# Redesigning a nanobody against an ABM domain-containing protein

The target is an ABM domain-containing protein from the Terrabacteria group.

Target sequence: MNVMMVRAKVKPESASEAEAATRRMFSALNEARPVGVHYASCKLADGVTFVALVALEDPANNPLPSIPEWVAFQESLEAWRAAPPAFEQLTVVGSYGFF

Starting nanobody, numbered sequentially along the chain: QVQLVESGGGSVQAGGSLRLSCAASGTTSSLQALGWFRQAPGKEREGVAALNRASGRTYYADSVKGRFTVSLDNAKNTVYLQMNSLKPEDTALYYCAAALIFFGTGLYEGLYGYWGQGTQVTVSA

The two are predicted to dock like this:
């Protein structure tokens, strides 16, 4: 399973918009229930830094591009960011309740 | 599994052109980010060009805008980098890279989980 961590700091003036877009994206994901997607997004206490994990069980089947709210979210990231986002490829060494 | 094989590197004089190719094989249907990176001696690897497969949109480092063009031939699963007006500063090992998910500009090294072995481009003054 390919797991990617995303860490993104947004401009303070964009924080409310970024969180609202994140909530719309997750509402759409929870309704569509795409097969084989694991996705969580959390905000740090500073109110402006988001950390997400996203993974696809089958690398040959990526349903995210067919979800409009996800497409809109990732296209908006450049306008919100205060700094270049960090991306890390992760190896799962253990999982409980997530993967 | 995804395998990426670059070709088309070589030596050229300043002002010249080269076209790099990257043949992708394996389970390629879900790849959404396709990119070119380069590493000059003593420097960090940097993003050069990226293509969002779903939208067709392309992104470029400022240093190559107007000179380089990334494109995709879906039928051949081959990504191209057309490099025009080459400068000595473009001398580097060029890598093709791919990822399942496109984010932002696609010019971030950590986004990519699949990499080729690289092809050398040398531009003489």

Every structure and outcome here is a computer prediction, and none has been measured in a lab.

The first variant puts isoleucine in place of Tyr108 in the nanobody's CDR3 loop, and predicted binding is greatly reduced. The tyrosine hydrogen-bonds to the target's Glu78 and lies against its Pro84, Pro85 and Phe87. Isoleucine has neither a hydroxyl nor a flat ring, which may be why no reliable bound arrangement emerges. The starting design remains the template, the design on which new replacements are made.

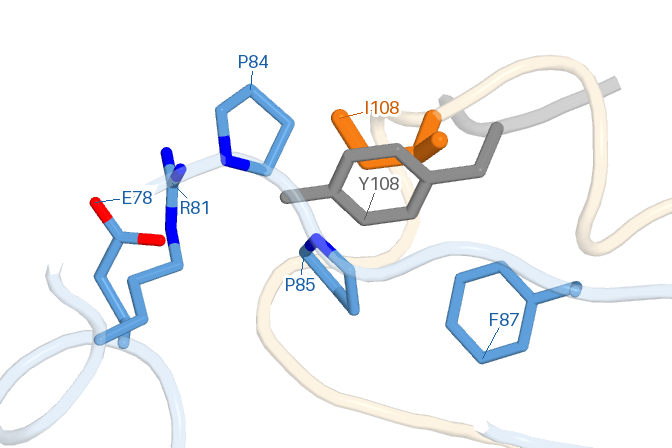
Isoleucine (orange) in place of the nanobody's Tyr108 (gray), with target residues Glu78, Arg81, Pro84, Pro85 and Phe87 in blue. Dashes in these pictures mark polar contacts in a single prediction; the discussion ignores those that don't recur across predictions.

Next come proline in place of Leu100, valine in place of Ile101 and phenylalanine in place of Leu111, all in CDR3. The calculation strongly disfavors the set. In the template, Leu100 and Ile101 together cover the target's Val54, Leu56, Pro59 and Trp70, while Leu111 meets its Met4 and Phe87. All three new side chains are nonpolar, so shape or proline's constrained backbone may be the problem, but the complex is too uncertain to assign blame.

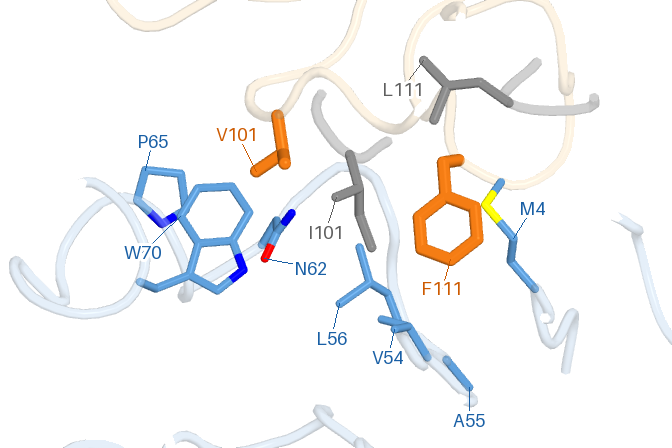
Valine in place of Ile101 and phenylalanine in place of Leu111, with the target's Met4, Val54, Leu56 and Trp70.

With tyrosine in place of Ser30 in CDR1, predicted binding is essentially unchanged. Serine touches Ala60 in a target loop, and tyrosine reaches the neighboring Pro59 as well. There seems to be room for a ring but little benefit from it, and the template keeps serine.

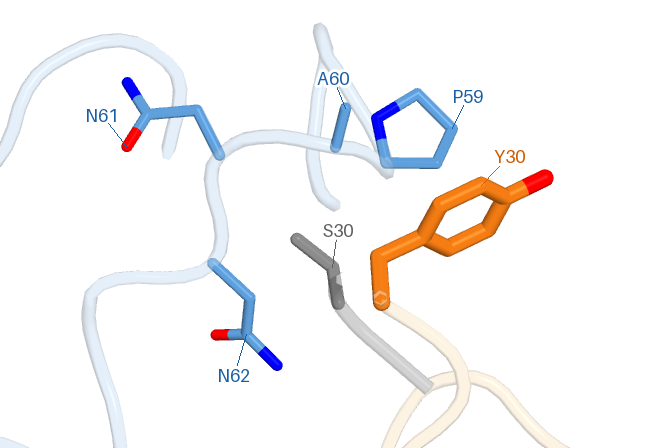
Tyrosine in place of Ser30, with target residues Pro59 through Asn62.

A CDR3 variant with leucine in place of Ile101, leucine in place of Phe103 and lysine in place of Gly110 is expected to be a weaker binder. Phe103 nestles among the target's Met4, Val6, Val54, Trp70, Gln74 and Phe87, and leucine there retains only Phe87. Position 101 gives up the target's Leu56. The lysine touches the target's Phe87 and forms a salt bridge with its Glu88, but nanobody Leu111 loses a backbone hydrogen bond to target Gln89. The new charge pair apparently cannot repay these losses.

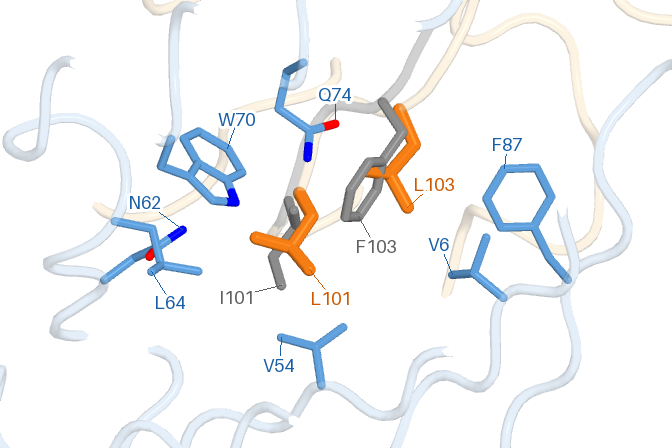
Leucine in place of both Phe103 and Ile101, with the target's Val6, Val54, Trp70, Gln74 and Phe87.

Valine in place of Leu100 improves predicted binding. At this CDR3 position, leucine touches the target's Leu56 and Pro59 and makes a backbone hydrogen bond to its Asn62, whereas valine keeps only Pro59. The contacts do not explain the gain, though a compact, beta-branched residue might suit the loop's conformation. This variant becomes the template.

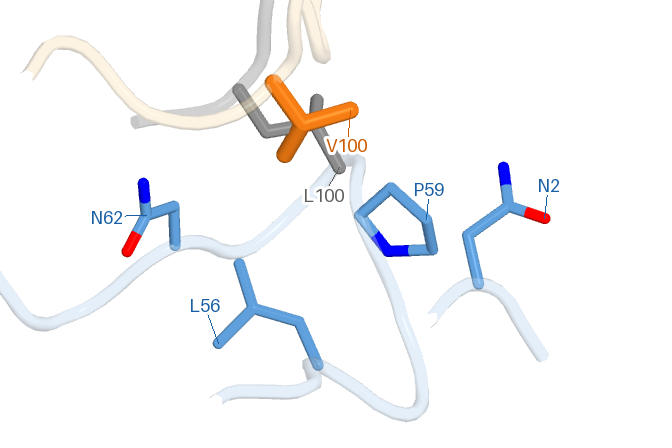
Valine in place of Leu100, with the target's Asn2, Leu56, Pro59 and Asn62.

With arginine in place of Gly110 in CDR3, computed binding goes down. In the new template, glycine only grazes the target strand from Phe87 to Gln89. Arginine leans on that Phe87 and forms a salt bridge with Glu88, but the nanobody's Phe103 loses target Trp70 and its Leu111 loses target Met4. A long side chain here seems to shift the loop at the expense of more valuable hydrophobic contacts.

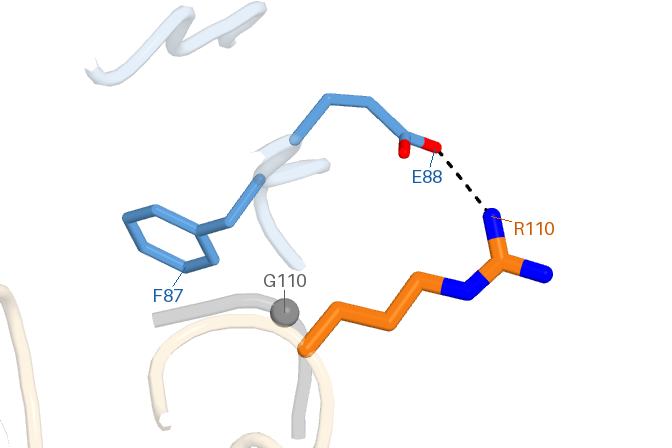
Arginine in place of Gly110, with the target's Phe87 and Glu88.

Another variant combines asparagine in place of Gln32 in CDR1 with isoleucine in place of Gly110 and threonine in place of Gly113 in CDR3. Computed binding drops sharply. The original residues make only glancing contact, Gln32 near the target's Asn62 and Pro65 and both glycines near its Gln89, yet the variant cannot be placed with confidence. One possibility is that the loop needs glycine's small size or flexibility, but these replacements are not tested separately.

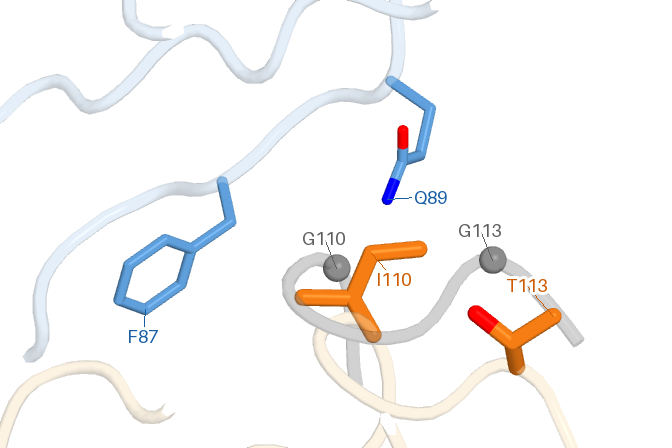
Isoleucine in place of Gly110 and threonine in place of Gly113, with the target's Phe87 and Gln89.

Asparagine in place of Gly113 leaves predicted binding about the same. Where this CDR3 glycine merely brushes the target's Gln89, asparagine makes a hydrogen bond. Such bonds often yield little because both partners must give up bonds to water, which may be the case here. The template stays as it is.

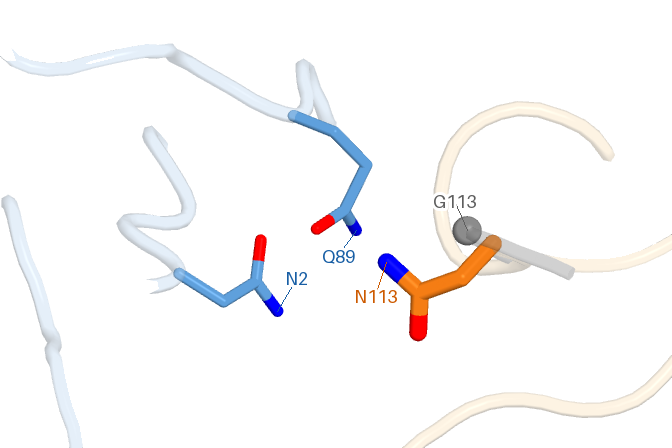
Asparagine in place of Gly113, with the target's Asn2 and Gln89.

Serine in place of Ala99, arginine in place of Val100 and tryptophan in place of Ile101, consecutive in CDR3, are together disfavored by the calculation. Position 99 has no lasting contact either way, and position 100 still touches the target's Pro59. Ile101 sits against the target's Met4, Val54, Leu56 and Trp70, and tryptophan trades Trp70 for Ala55 and Leu64. Meanwhile the nanobody's Ser30, Phe103 and Leu111 lose the target's Pro59, Trp70 and Met4, respectively. The added bulk may push the surrounding residues out of position.

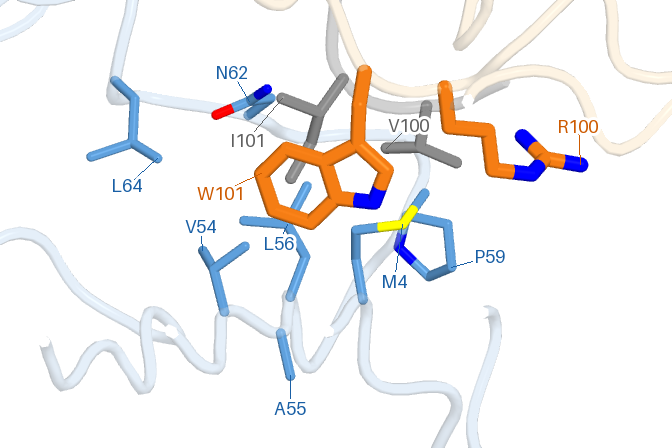
Tryptophan in place of Ile101 and arginine in place of Val100, with the target's Met4, Val54, Ala55, Leu56, Pro59 and Leu64.

With methionine in place of Leu34 in CDR1, plus tryptophan in place of Ile101 and aspartate in place of Leu111 in CDR3, the nanobody is expected to be a much weaker binder. No dependable complex is found. Leu34 has no consistent contact to lose, but the other two lie on hydrophobic target surface. Aspartate would bring a charge against the target's Met4 and Phe87, a plausible penalty on top of the tryptophan's bulk.

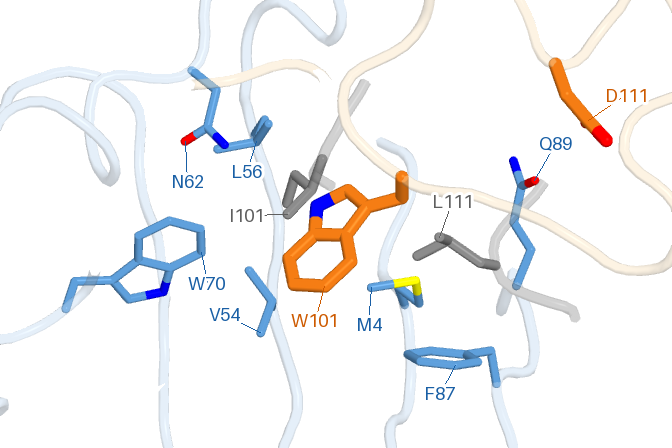
Tryptophan in place of Ile101 and aspartate in place of Leu111, with the target's Met4, Val54, Leu56, Trp70 and Phe87.

Tyrosine in place of Gly113 is neither favored nor disfavored by the calculation. The ring rests against the target's Asn2 and Gln89, where glycine hardly reaches Gln89. This CDR3 position appears to accept a large side chain without profiting from it, and the template is retained.

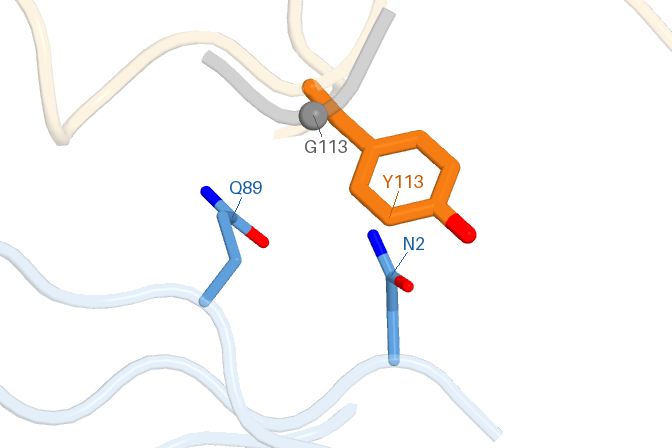
Tyrosine in place of Gly113, with the target's Asn2 and Gln89.

Tyrosine in place of Ser30 returns in CDR1, now with tyrosine in place of Gly110 and valine in place of Leu111 in CDR3. Predicted binding is greatly reduced, and the nanobody's placement becomes uncertain. Since Tyr30 is tolerated in the earlier template, suspicion falls on the CDR3 pair. A ring at position 110 could crowd the target strand, and valine may be too short to reach the target's Met4 and Phe87 as leucine does.

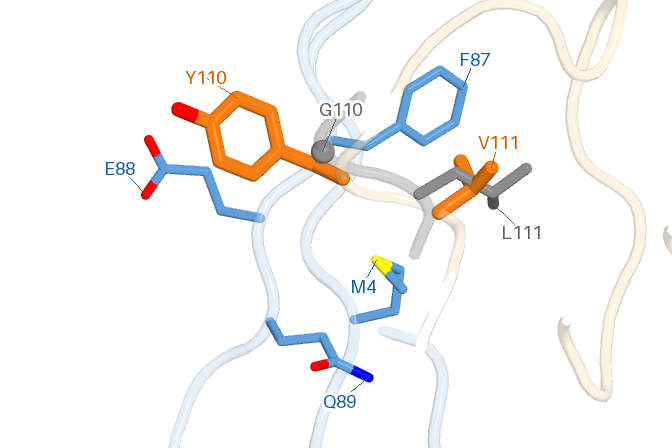
Tyrosine in place of Gly110 and valine in place of Leu111, with the target's Met4, Phe87, Glu88 and Gln89.

Computed binding goes down with alanine in place of Thr105 in CDR3. Threonine lies against Glu78 on a target helix, while alanine touches the target's Phe87 instead. Other contacts shift too: the nanobody's Arg57 switches its salt bridge from target Glu75 to Glu78, and its Ala54 loses target Pro65, although its Thr27 gains target Ala60. Threonine may therefore help seat the loop against the helix.

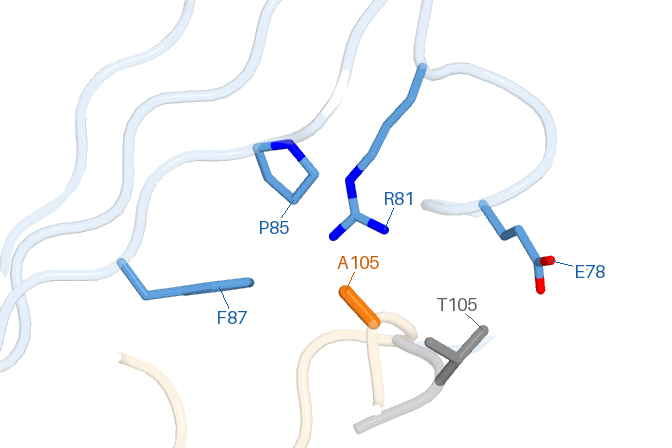
Alanine in place of Thr105, with the target's Glu78, Arg81, Pro85 and Phe87.

Lysine in place of Arg53 in CDR2 comes with leucine in place of Phe102 and asparagine in place of Gly113 in CDR3. The calculation favors this variant, and it becomes the template. Before and after, position 53 has no stable contact and position 102 only skims the target's Trp70 and Gln74. Asn113 hydrogen-bonds to the target's Gln89, as it does without benefit when introduced alone. Elsewhere, the nanobody's Thr27 gains target Ala60, its Ser30 exchanges packing on target Pro59 for a hydrogen bond to that residue's backbone, and its Gln32 takes over target Pro65 from nanobody Ala54. A small reseating may underlie the gain, but no single replacement can be credited.

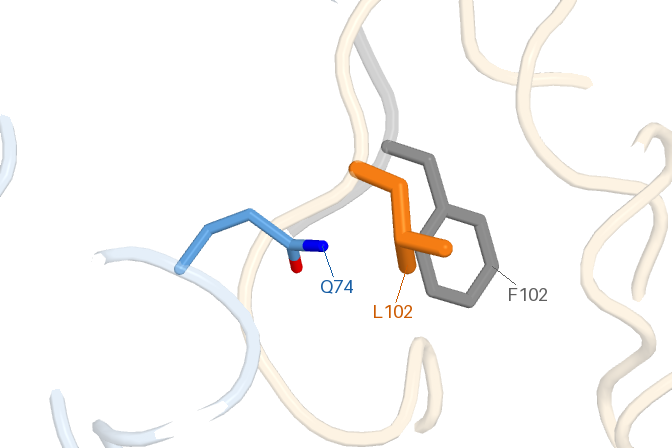
Leucine in place of Phe102, with the target's Gln74.

Asparagine in place of Leu102, alanine in place of Phe103 and histidine in place of Thr105 send computed binding steeply down. With these CDR3 replacements, there is no trustworthy complex to inspect. Removing the Phe103 ring would vacate the hydrophobic space between the target's strands and the helix bearing Trp70. That is a likely cause, though disturbing Thr105's contact with target Glu78 could contribute.

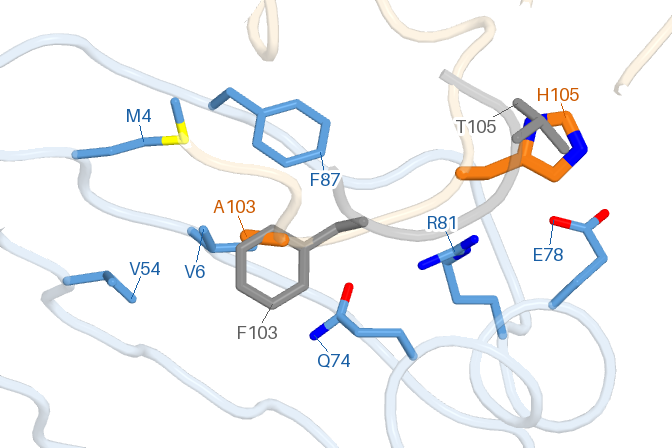
Alanine in place of Phe103 and histidine in place of Thr105, with the target's Met4, Val6, Val54, Glu78 and Phe87.

A CDR3 variant with tryptophan in place of Ile101, serine in place of Tyr108 and alanine in place of Asn113 is strongly disfavored by the calculation. Tryptophan gains the target's Ala55 but loses its Trp70. Serine still touches the target's Phe87 but gives up its Pro85 and the hydrogen bond to its Glu78, and alanine drops the bond to its Gln89. The nanobody's Thr27, Gln32 and Val100 also lose contacts. The result fits the earlier sensitivity of Tyr108, though the damage may be shared.

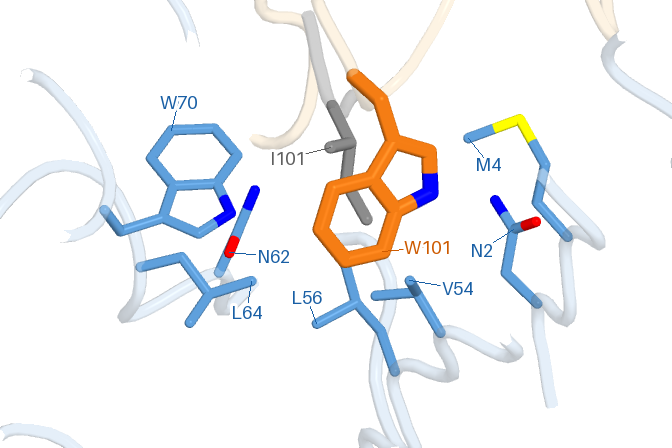
Tryptophan in place of Ile101, with the target's Met4, Val54, Leu56, Leu64 and Trp70.

The best design overall carries lysine in place of Arg53, valine in place of Leu100, leucine in place of Phe102 and asparagine in place of Gly113. It is expected to be a much stronger binder than the starting nanobody, and its interface is predicted with moderate confidence.

Final sequence: QVQLVESGGGSVQAGGSLRLSCAASGTTSSLQALGWFRQAPGKEREGVAALNKASGRTYYADSVKGRFTVSLDNAKNTVYLQMNSLKPEDTALYYCAAAVILFGTGLYEGLYNYWGQGTQVTVSA

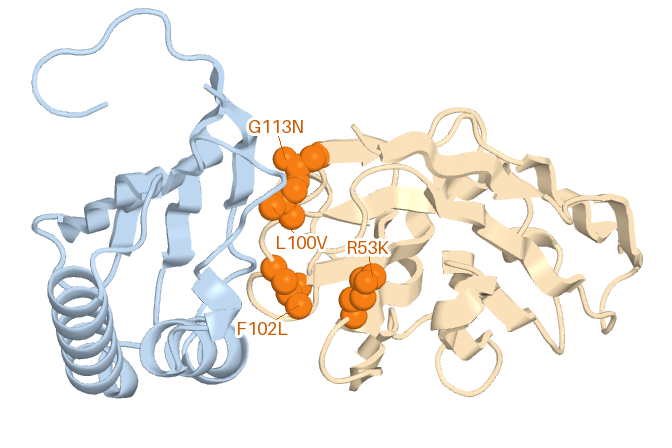
The whole final complex, with the target in pale blue, the nanobody in pale orange and the side chains that differ from the start as orange spheres.

For this target, the predictions favor a CDR3 that fits closely onto the hydrophobic surface formed by the target's Met4, Val6, Val54, Leu56, Trp70 and Phe87. On the nanobody, that means a medium aliphatic side chain at Ile101, an aromatic ring at Phe103 and a nonpolar one with enough reach at Leu111, although the evidence for each comes from combined replacements. Single replacements support Tyr108, with its ring and its hydrogen bond to target Glu78, along with threonine at 105, glycine at 110 and valine over leucine at 100. Positions 30 and 113 are more permissive, while Lys53, Leu102 and Asn113 are favored as a set.

The predictions argue against shrinking the nanobody's Phe103 or Tyr108, putting tryptophan at 101, adding bulk at 110 or placing a charge at 111. They also give no reason to chase a salt bridge to the target's Glu88, since both variants that form one lose hydrophobic contacts and are expected to bind more weakly.